# Side-chain replacements in a minibinder against VapC2

The starting design is an 84-residue minibinder aimed at VapC2, an antibacterial toxin protein from Actinomycetes. Every structure and binding effect described here is computed, and none is measured.

Target sequence: MHLSTVTRLELGFSARSGDVGREAFGLPPLSLMPIEHLTPAMEDRAFEVQMLLADRGHHRAPSIPDLLIAATAEKVGLTVLAVDKDFDLIAEITGQPVEMLELV

Starting binder: EEEEEEEEEEEEKEALQILKQLAKRYGVDVPPSSSAEEAALALARSPSFLPPASPKPIIFARFKPPVLFLLFLILQRAYIRVQQ

Computed backbone of the complex, before any changes:
């Protein structure tokens, strides 16, 4: 189970203070999760996918973080675990595996 | 205060649903009536959920940030209990 650097920042956004955030990232499970950093290839792929979505009229549906997370997963060979259906739009282009969680 | 309480309840429900689906994905037996804490304990005890033994390479996509943070707090408490 991996985290992108984008997801790490989003988790840090939710921390009540720097001390709380640093503690959380220093303890399991977060301390045990591999961090996948953005590479130039991932960044370029995120933009390529954004333009392919634009060709289909969908480029504003996925957020910028979604594009970066999906590109990270595609390049590393990871399955995206998501609740947001916008990842299905990305997968229609890339063919990458996405597992949708059902939140009712 | 009432508004905050409602948001926390909804976030806890979402975190529980994620925990149960993670358990299913990793082959961890979690009864349907389990609490979030019980589901997290079952995951924390499983060698297949996190490295080094995790067989399924997944990456967390974007969730609502408060839900994801709460999920990891619940799991953190479970991991502390397992280490004791």
């Amino acid at each position: 189970m991996h985290l992108s650097t984008v997801t790490r920042l989003e988790l840090g956004f939710s921390a009540r203070s720097g001390d709380v955030g640093r503690e959380a990232f220093g303890l399991p499970p977060l301390s045990l999760m591999p961090i996948e950093h953005l590479t130039p290839a991932m960044e370029d792929r995120a933009f390529e996918v954004q333009m392919l979505l634009a060709d289909r009229g969908h480029h504003r549906a996925p957020s910028i973080p979604d594009l970066l997370i999906a590109a990270t997963a595609e390049k590393v060979g990871l399955t995206v675990l998501a609740v947001d259906k916008d990842f299905d739009l990305i997968a229609e282009i890339t063919g990458q595996p996405v597992e949708m969680l059902e939140l009712v | 205060e009432e508004e905050e309480e409602e948001e926390e309840e909804e976030e806890e429900k979402e975190a529980l649903q994620i925990l149960k689906q993670l358990a299913k994905r990793y082959g961890v037996d979690v009864p349907p009536s389990s609490s979030a804490e019980e589901a997290a304990l079952a995951l924390a005890r499983s060698p297949s959920f996190l490295p080094p033994a995790s067989p399924k390479p997944i990456i967390f996509a974007r969730f609502k940030p408060p839900v994801l943070f709460l999920l990891f707090l619940i799991l953190q408490r479970a991991y502390i209990r397992v280490q004791q």

The binder's strand, residues 58 to 60, makes backbone hydrogen bonds with target H2, T79 and L81. Its first helix lies along the target's C-terminal stretch, and its third covers target L11 and the loop around P29. Each round alters the template, meaning the best design so far, and is compared with it.

## Round 1: Q21L, L50M and A61L

Would these replacements hurt binding? No, the prediction shows no real effect, so the template stays.

Binder L21 trades a hydrogen bond to target E102 for packing on target L81. The binder's M50 loses the leucine's contacts, and its L61 gives up a backbone bond to target L81. Gains and losses may cancel.

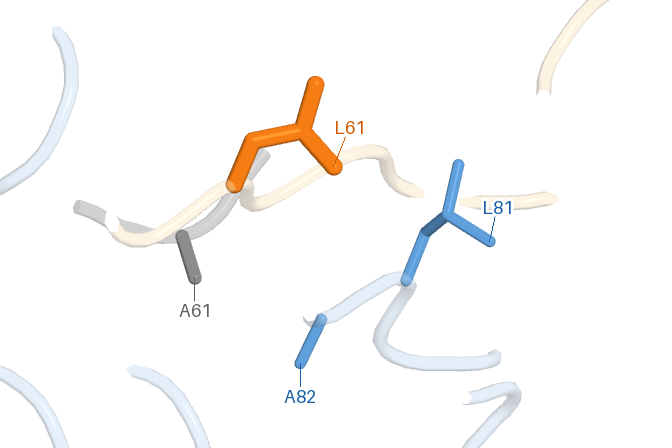
A61L near target L81 and A82, with the old binder laid onto the new pose, the old side chain gray, the new one orange and target residues blue. Here and below, any dashes link polar atoms that lie close in one sampled model; some don't hold up in repeat predictions, and the text doesn't count them.

## Round 2: A61G

Would A61G be a gain or a loss for binding? A predicted gain, and it enters the template.

Just past the binder's strand, alanine packs on target A82 and F87. Glycine drops those contacts but keeps the backbone bond to target L81, while binder R62 reaches target D66. Glycine's flexibility may let this loop settle more comfortably.

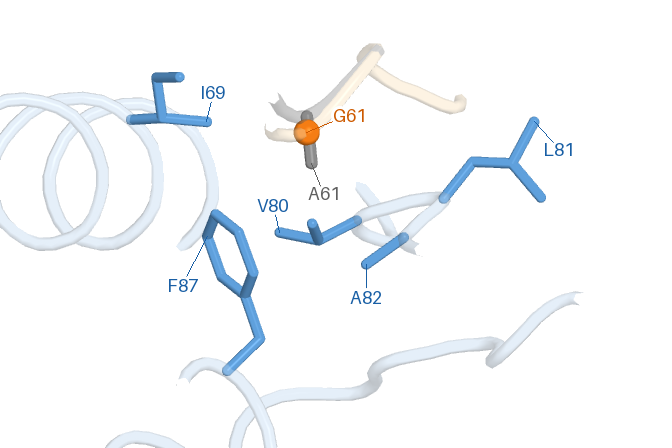
A61G beside target L81, A82 and F87.

## Round 3: P31A

Is the P31A version a better binder than the template? No, they are predicted to be on par, and proline stays.

Neither residue makes lasting contact with the target from this binder loop, which probably explains the indifference.

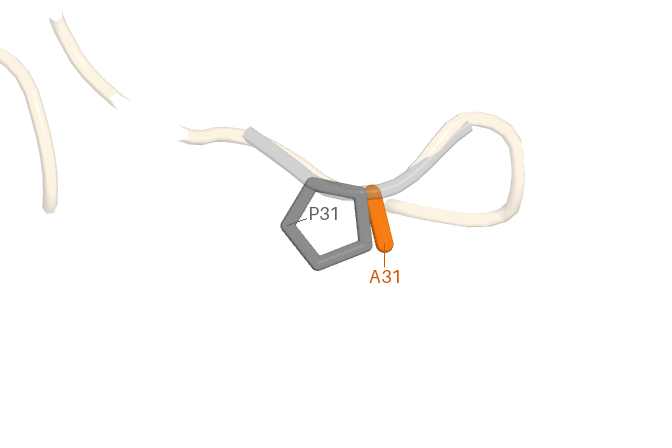
P31A, with no target residue close enough to draw.

## Round 4: L22E, P57Q and I59V

Would this trio weaken the binder's hold? Yes, it is predicted to, and the template is unchanged.

No reliable bound arrangement emerges, so the cause is uncertain. In the template, binder I59 nestles among target L3, A73, L78 and V80, P57 bonds to the backbone of target T79, and L22 grazes target M1 and L81. Shortening the isoleucine, loosening the proline or putting charge near nonpolar groups could each contribute.

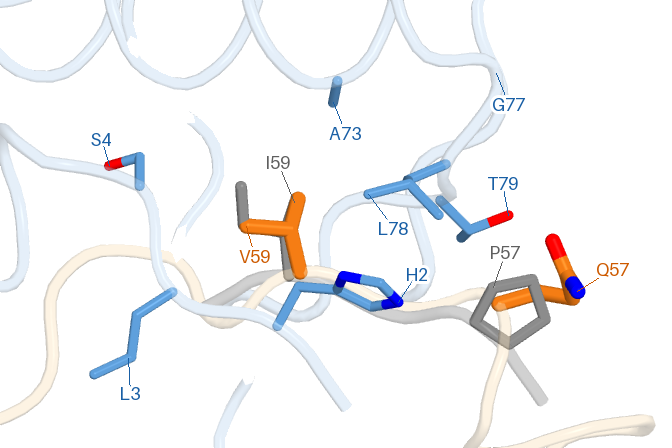
I59V and P57Q near target H2, L3, A73, L78 and T79.

## Round 5: L68T and L75V

Does binding gain or lose with L68T and L75V? It loses in the model, so both leucines stay.

These positions on the binder's third helix still touch target L11 and P29, respectively, but binder F60 loses target M33 and L81. Shorter, beta-branched side chains may fill the space less well and suit the helix less.

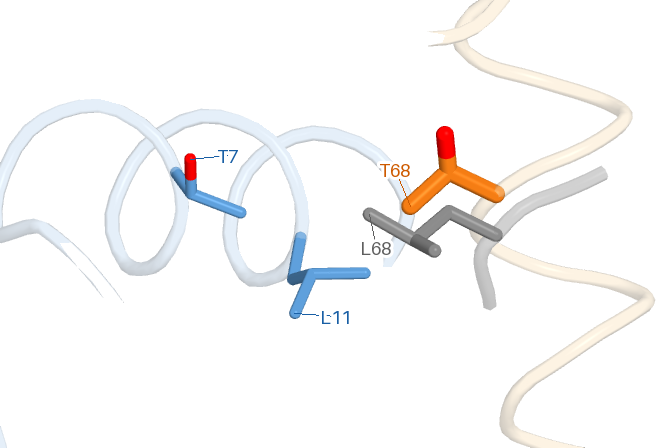
L68T beside target T7 and L11.

## Round 6: F49M, P66L and F72W

Does this version bind better than the template? No, it is predicted to be poorer and is set aside.

Binder M49 adds a backbone bond to target M1, and position 66 still only brushes target S14. Binder W72 keeps the phenylalanine's partners, target L11, P29, L30 and M33, but binder F60 loses target M33. Crowding by the larger ring is possible, though unproven.

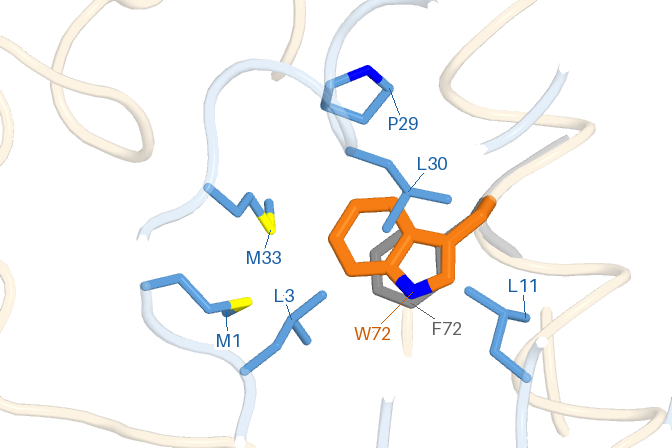
F72W among target L11, P29, L30 and M33.

## Round 7: F60W and Y79F

Would F60W and Y79F hurt binding? No, they should actually help, by the prediction, and both join the template.

On the binder's strand, W60 keeps the contacts with target M1, L3, M33 and L81. On its third helix, F79 still rests on target P28 and P29. A broader ring and a shed hydroxyl could each suit these nonpolar surfaces, but their effects cannot be separated.

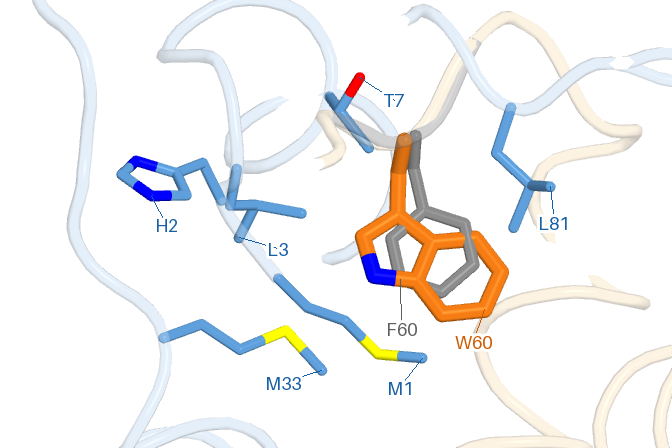
F60W among target M1, L3, M33 and L81.

## Round 8: K56D, L71T and Q76L

Are these replacements a gain or a loss? A computed gain, and all three carry forward.

Binder position 56, previously unengaged, now hydrogen-bonds with target M1 and H2 through backbone atoms, possibly extending the strand pairing. Binder L76 offers target L27 a more hydrophobic partner than glutamine does. Position 71 stays off the interface.

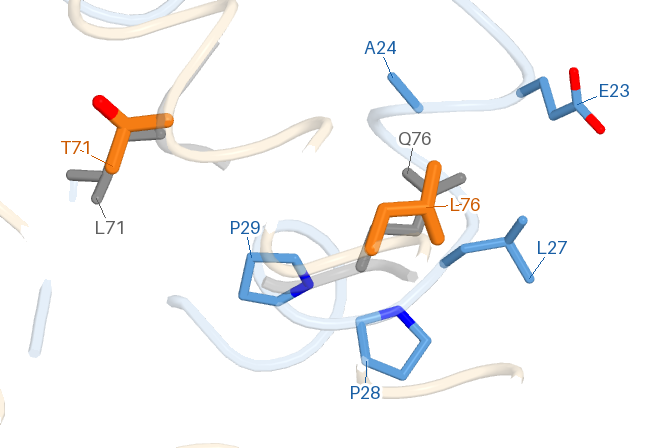
Q76L and L71T, with target A24, L27, P28 and P29.

## Round 9: K13R and E14L

Is the binder with K13R and E14L the better one? Yes, it is predicted to be, and it becomes the template.

Neither old residue on the binder's first helix holds the target steadily. Now R13 hydrogen-bonds to the backbone of target V104, and L14 packs against target L103. Together they plausibly secure the target's tail.

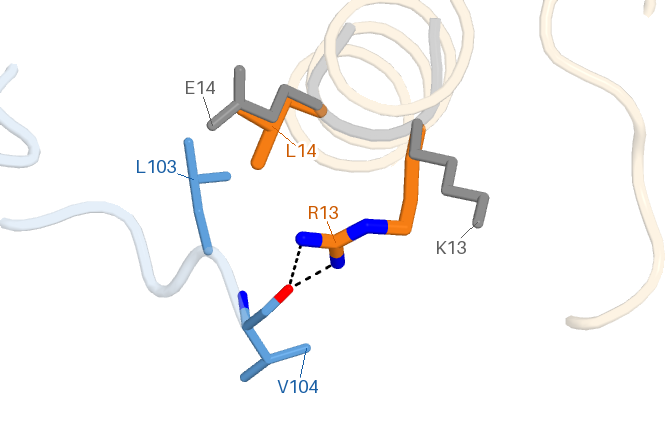
K13R and E14L beside target L103 and V104.

## Round 10: F72Y and F79Y

Would these tyrosines harm binding? Yes, the predicted damage is large, and both phenylalanines stay.

Binder Y79 keeps target P28 and P29, whereas Y72 loses target L11 and M33. Binder F69 also loses target L11. Since earlier templates carry Y79, suspicion falls on the hydroxyl at 72, which may fit poorly in this greasy patch.

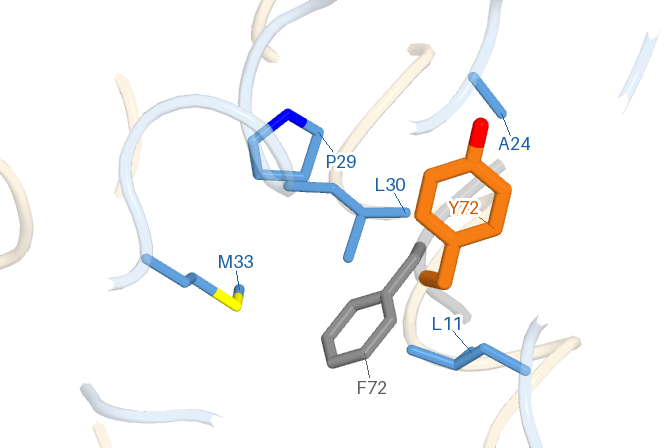
F72Y among target L11, P29, L30 and M33.

## Round 11: I59G and F72L

Would I59G and F72L bring a gain or a loss? A large predicted loss, so neither is kept.

The model finds no trustworthy placement for the binder. Glycine removes the side chain that sits against target L3, A73, L78 and V80, while leucine offers less surface to target L11 and M33. Either could undermine the fit.

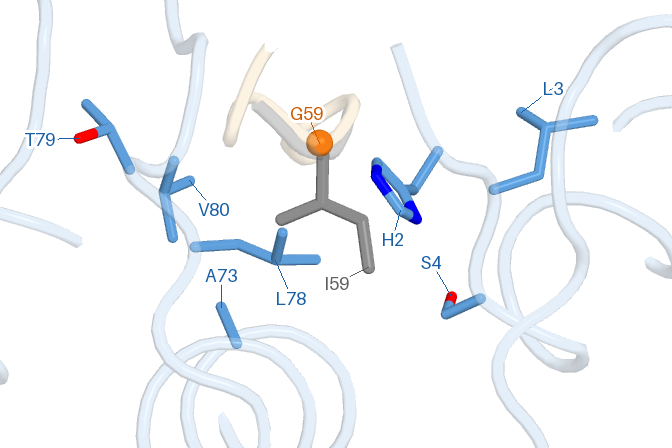
I59G near target L3, A73, L78 and V80.

## Round 12: R13K and F63A

Does this pair make a better binder? No, a poorer one in the prediction, and the template stands.

Binder K13 lacks arginine's bond to target V104. In the loop after the strand, binder A63 keeps target V83 but loses L81, A82 and L101. Both the missing bond and the reduced bulk may matter.

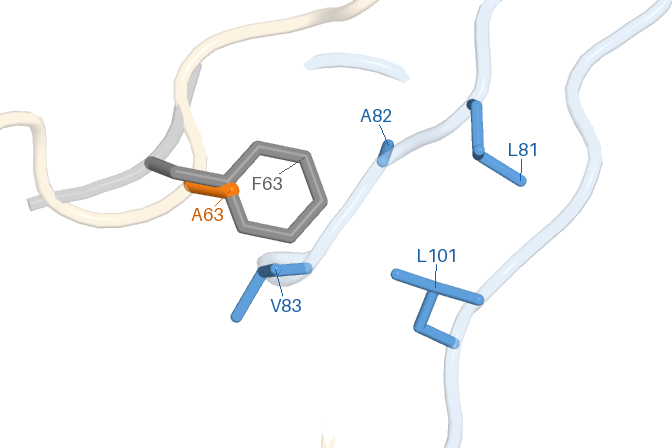
F63A near target L81, A82, V83 and L101.

## Round 13: E9K, K20R and R81E

Would these replacements hurt how the binder sticks? Yes, they are predicted to, and they are dropped.

None of these helical binder positions touches the target steadily, before or after. Binder L50 loses target M1 and M33, but direct contacts do not explain why.

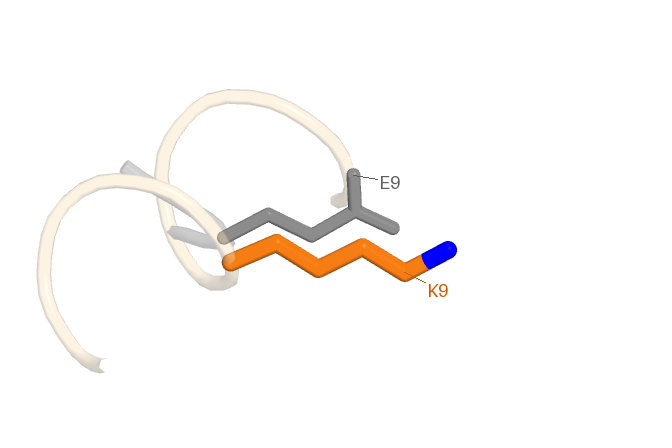
E9K, with no target residue near enough to draw.

## Round 14: I18V and L50I

Is this pair a gain or a loss? The modelled loss is large, leaving the template as it is.

Binder V18 still meets target L103, but I50 loses leucine's hold on target M1, P29, L32 and M33. Nearby, binder D56 loses its bond to target H2. Isoleucine's branching may disturb the loop. Lost packing at 50 may not be the whole story, since M50 also loses its contacts in round 1 with no net penalty.

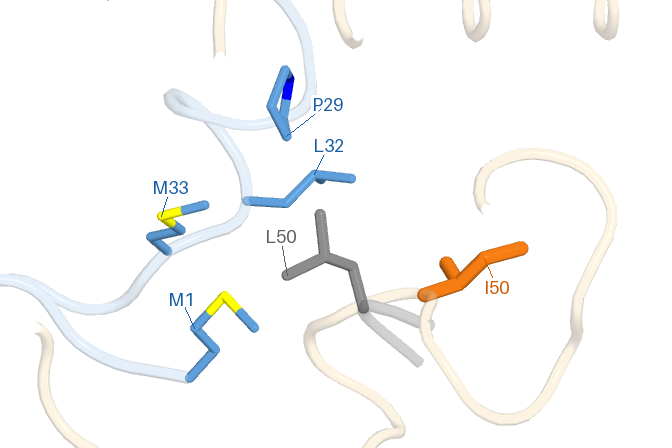
L50I near target M1, P29, L32 and M33.

## Round 15: E1G, A53G and F63I

Is this version a better binder than the template? Yes, the prediction favors it, and all three replacements are adopted.

Binder positions 1 and 53 remain off the target, though nearby P55 gains target H2. Binder I63 keeps only target V83, just as A63 does, so the contacts do not explain the improvement. Isoleucine may fit more snugly, or G53 may relax its loop.

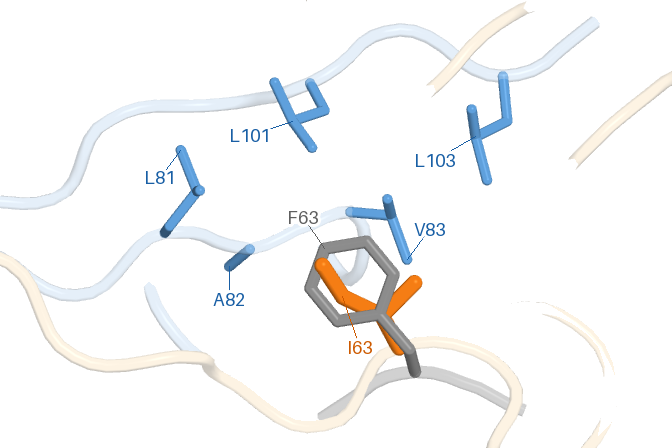
F63I near target L81, A82, V83 and L101.

## Round 16: Q21R, P65A and F69L

Would these replacements hurt binding? Yes, the model expects so, and none is retained.

Binder R21 adds contacts with target L101 and E102, and A65 still touches target E10. Binder L69, however, keeps only target S14, losing L11, A15, V20 and A24. That lost aromatic coverage is a likely cause, though it is not tested alone.

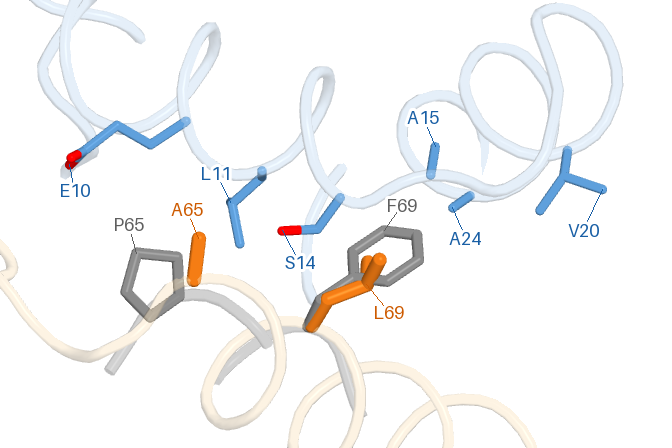
F69L and P65A near target E10, L11, S14, A15, V20 and A24.

## The resulting design

The best design comes from round 15 and carries E1G, K13R, E14L, A53G, K56D, F60W, A61G, F63I, L71T, Q76L and Y79F. It is predicted to bind far better than the start, with a confidently modelled interface.

Final binder: GEEEEEEEEEEERLALQILKQLAKRYGVDVPPSSSAEEAALALARSPSFLPPGSPDPIIWGRIKPPVLFLTFLILLRAFIRVQQ

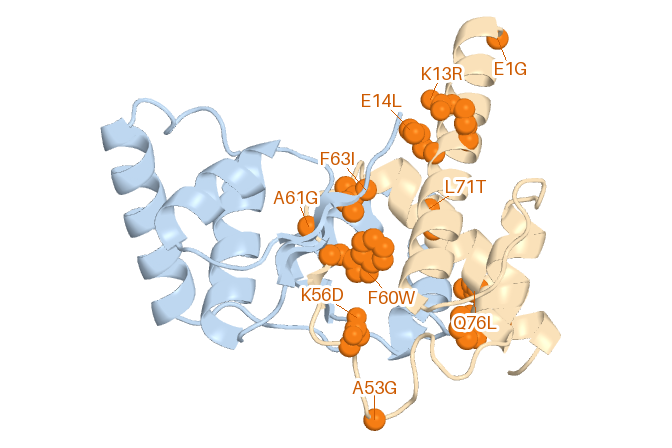
The final complex, with the target pale blue, the binder pale orange and side chains that differ from the start as orange spheres.

## What VapC2 wants from a binder

The predictions favor a strand paired with target H2, T79 and L81, with binder I59 filling a nonpolar site and W60 alongside. Around it they favor D56, a flexible G61 and a hydrophobic I63. Among these, only the glycine's benefit is shown in isolation.

Over target L11 and the P29 loop, they favor phenylalanines at binder positions 69, 72 and 79, supported by leucines at 50, 68, 75 and 76. At the target's tail, they favor a hydrogen-bonding arginine at binder position 13 and a leucine at 14.

They argue against shrinking binder I59 or F69, altering F72, and putting beta-branched residues at 50, 68 or 75, although each warning comes from combined replacements. Even charge changes away from the interface can carry a predicted cost.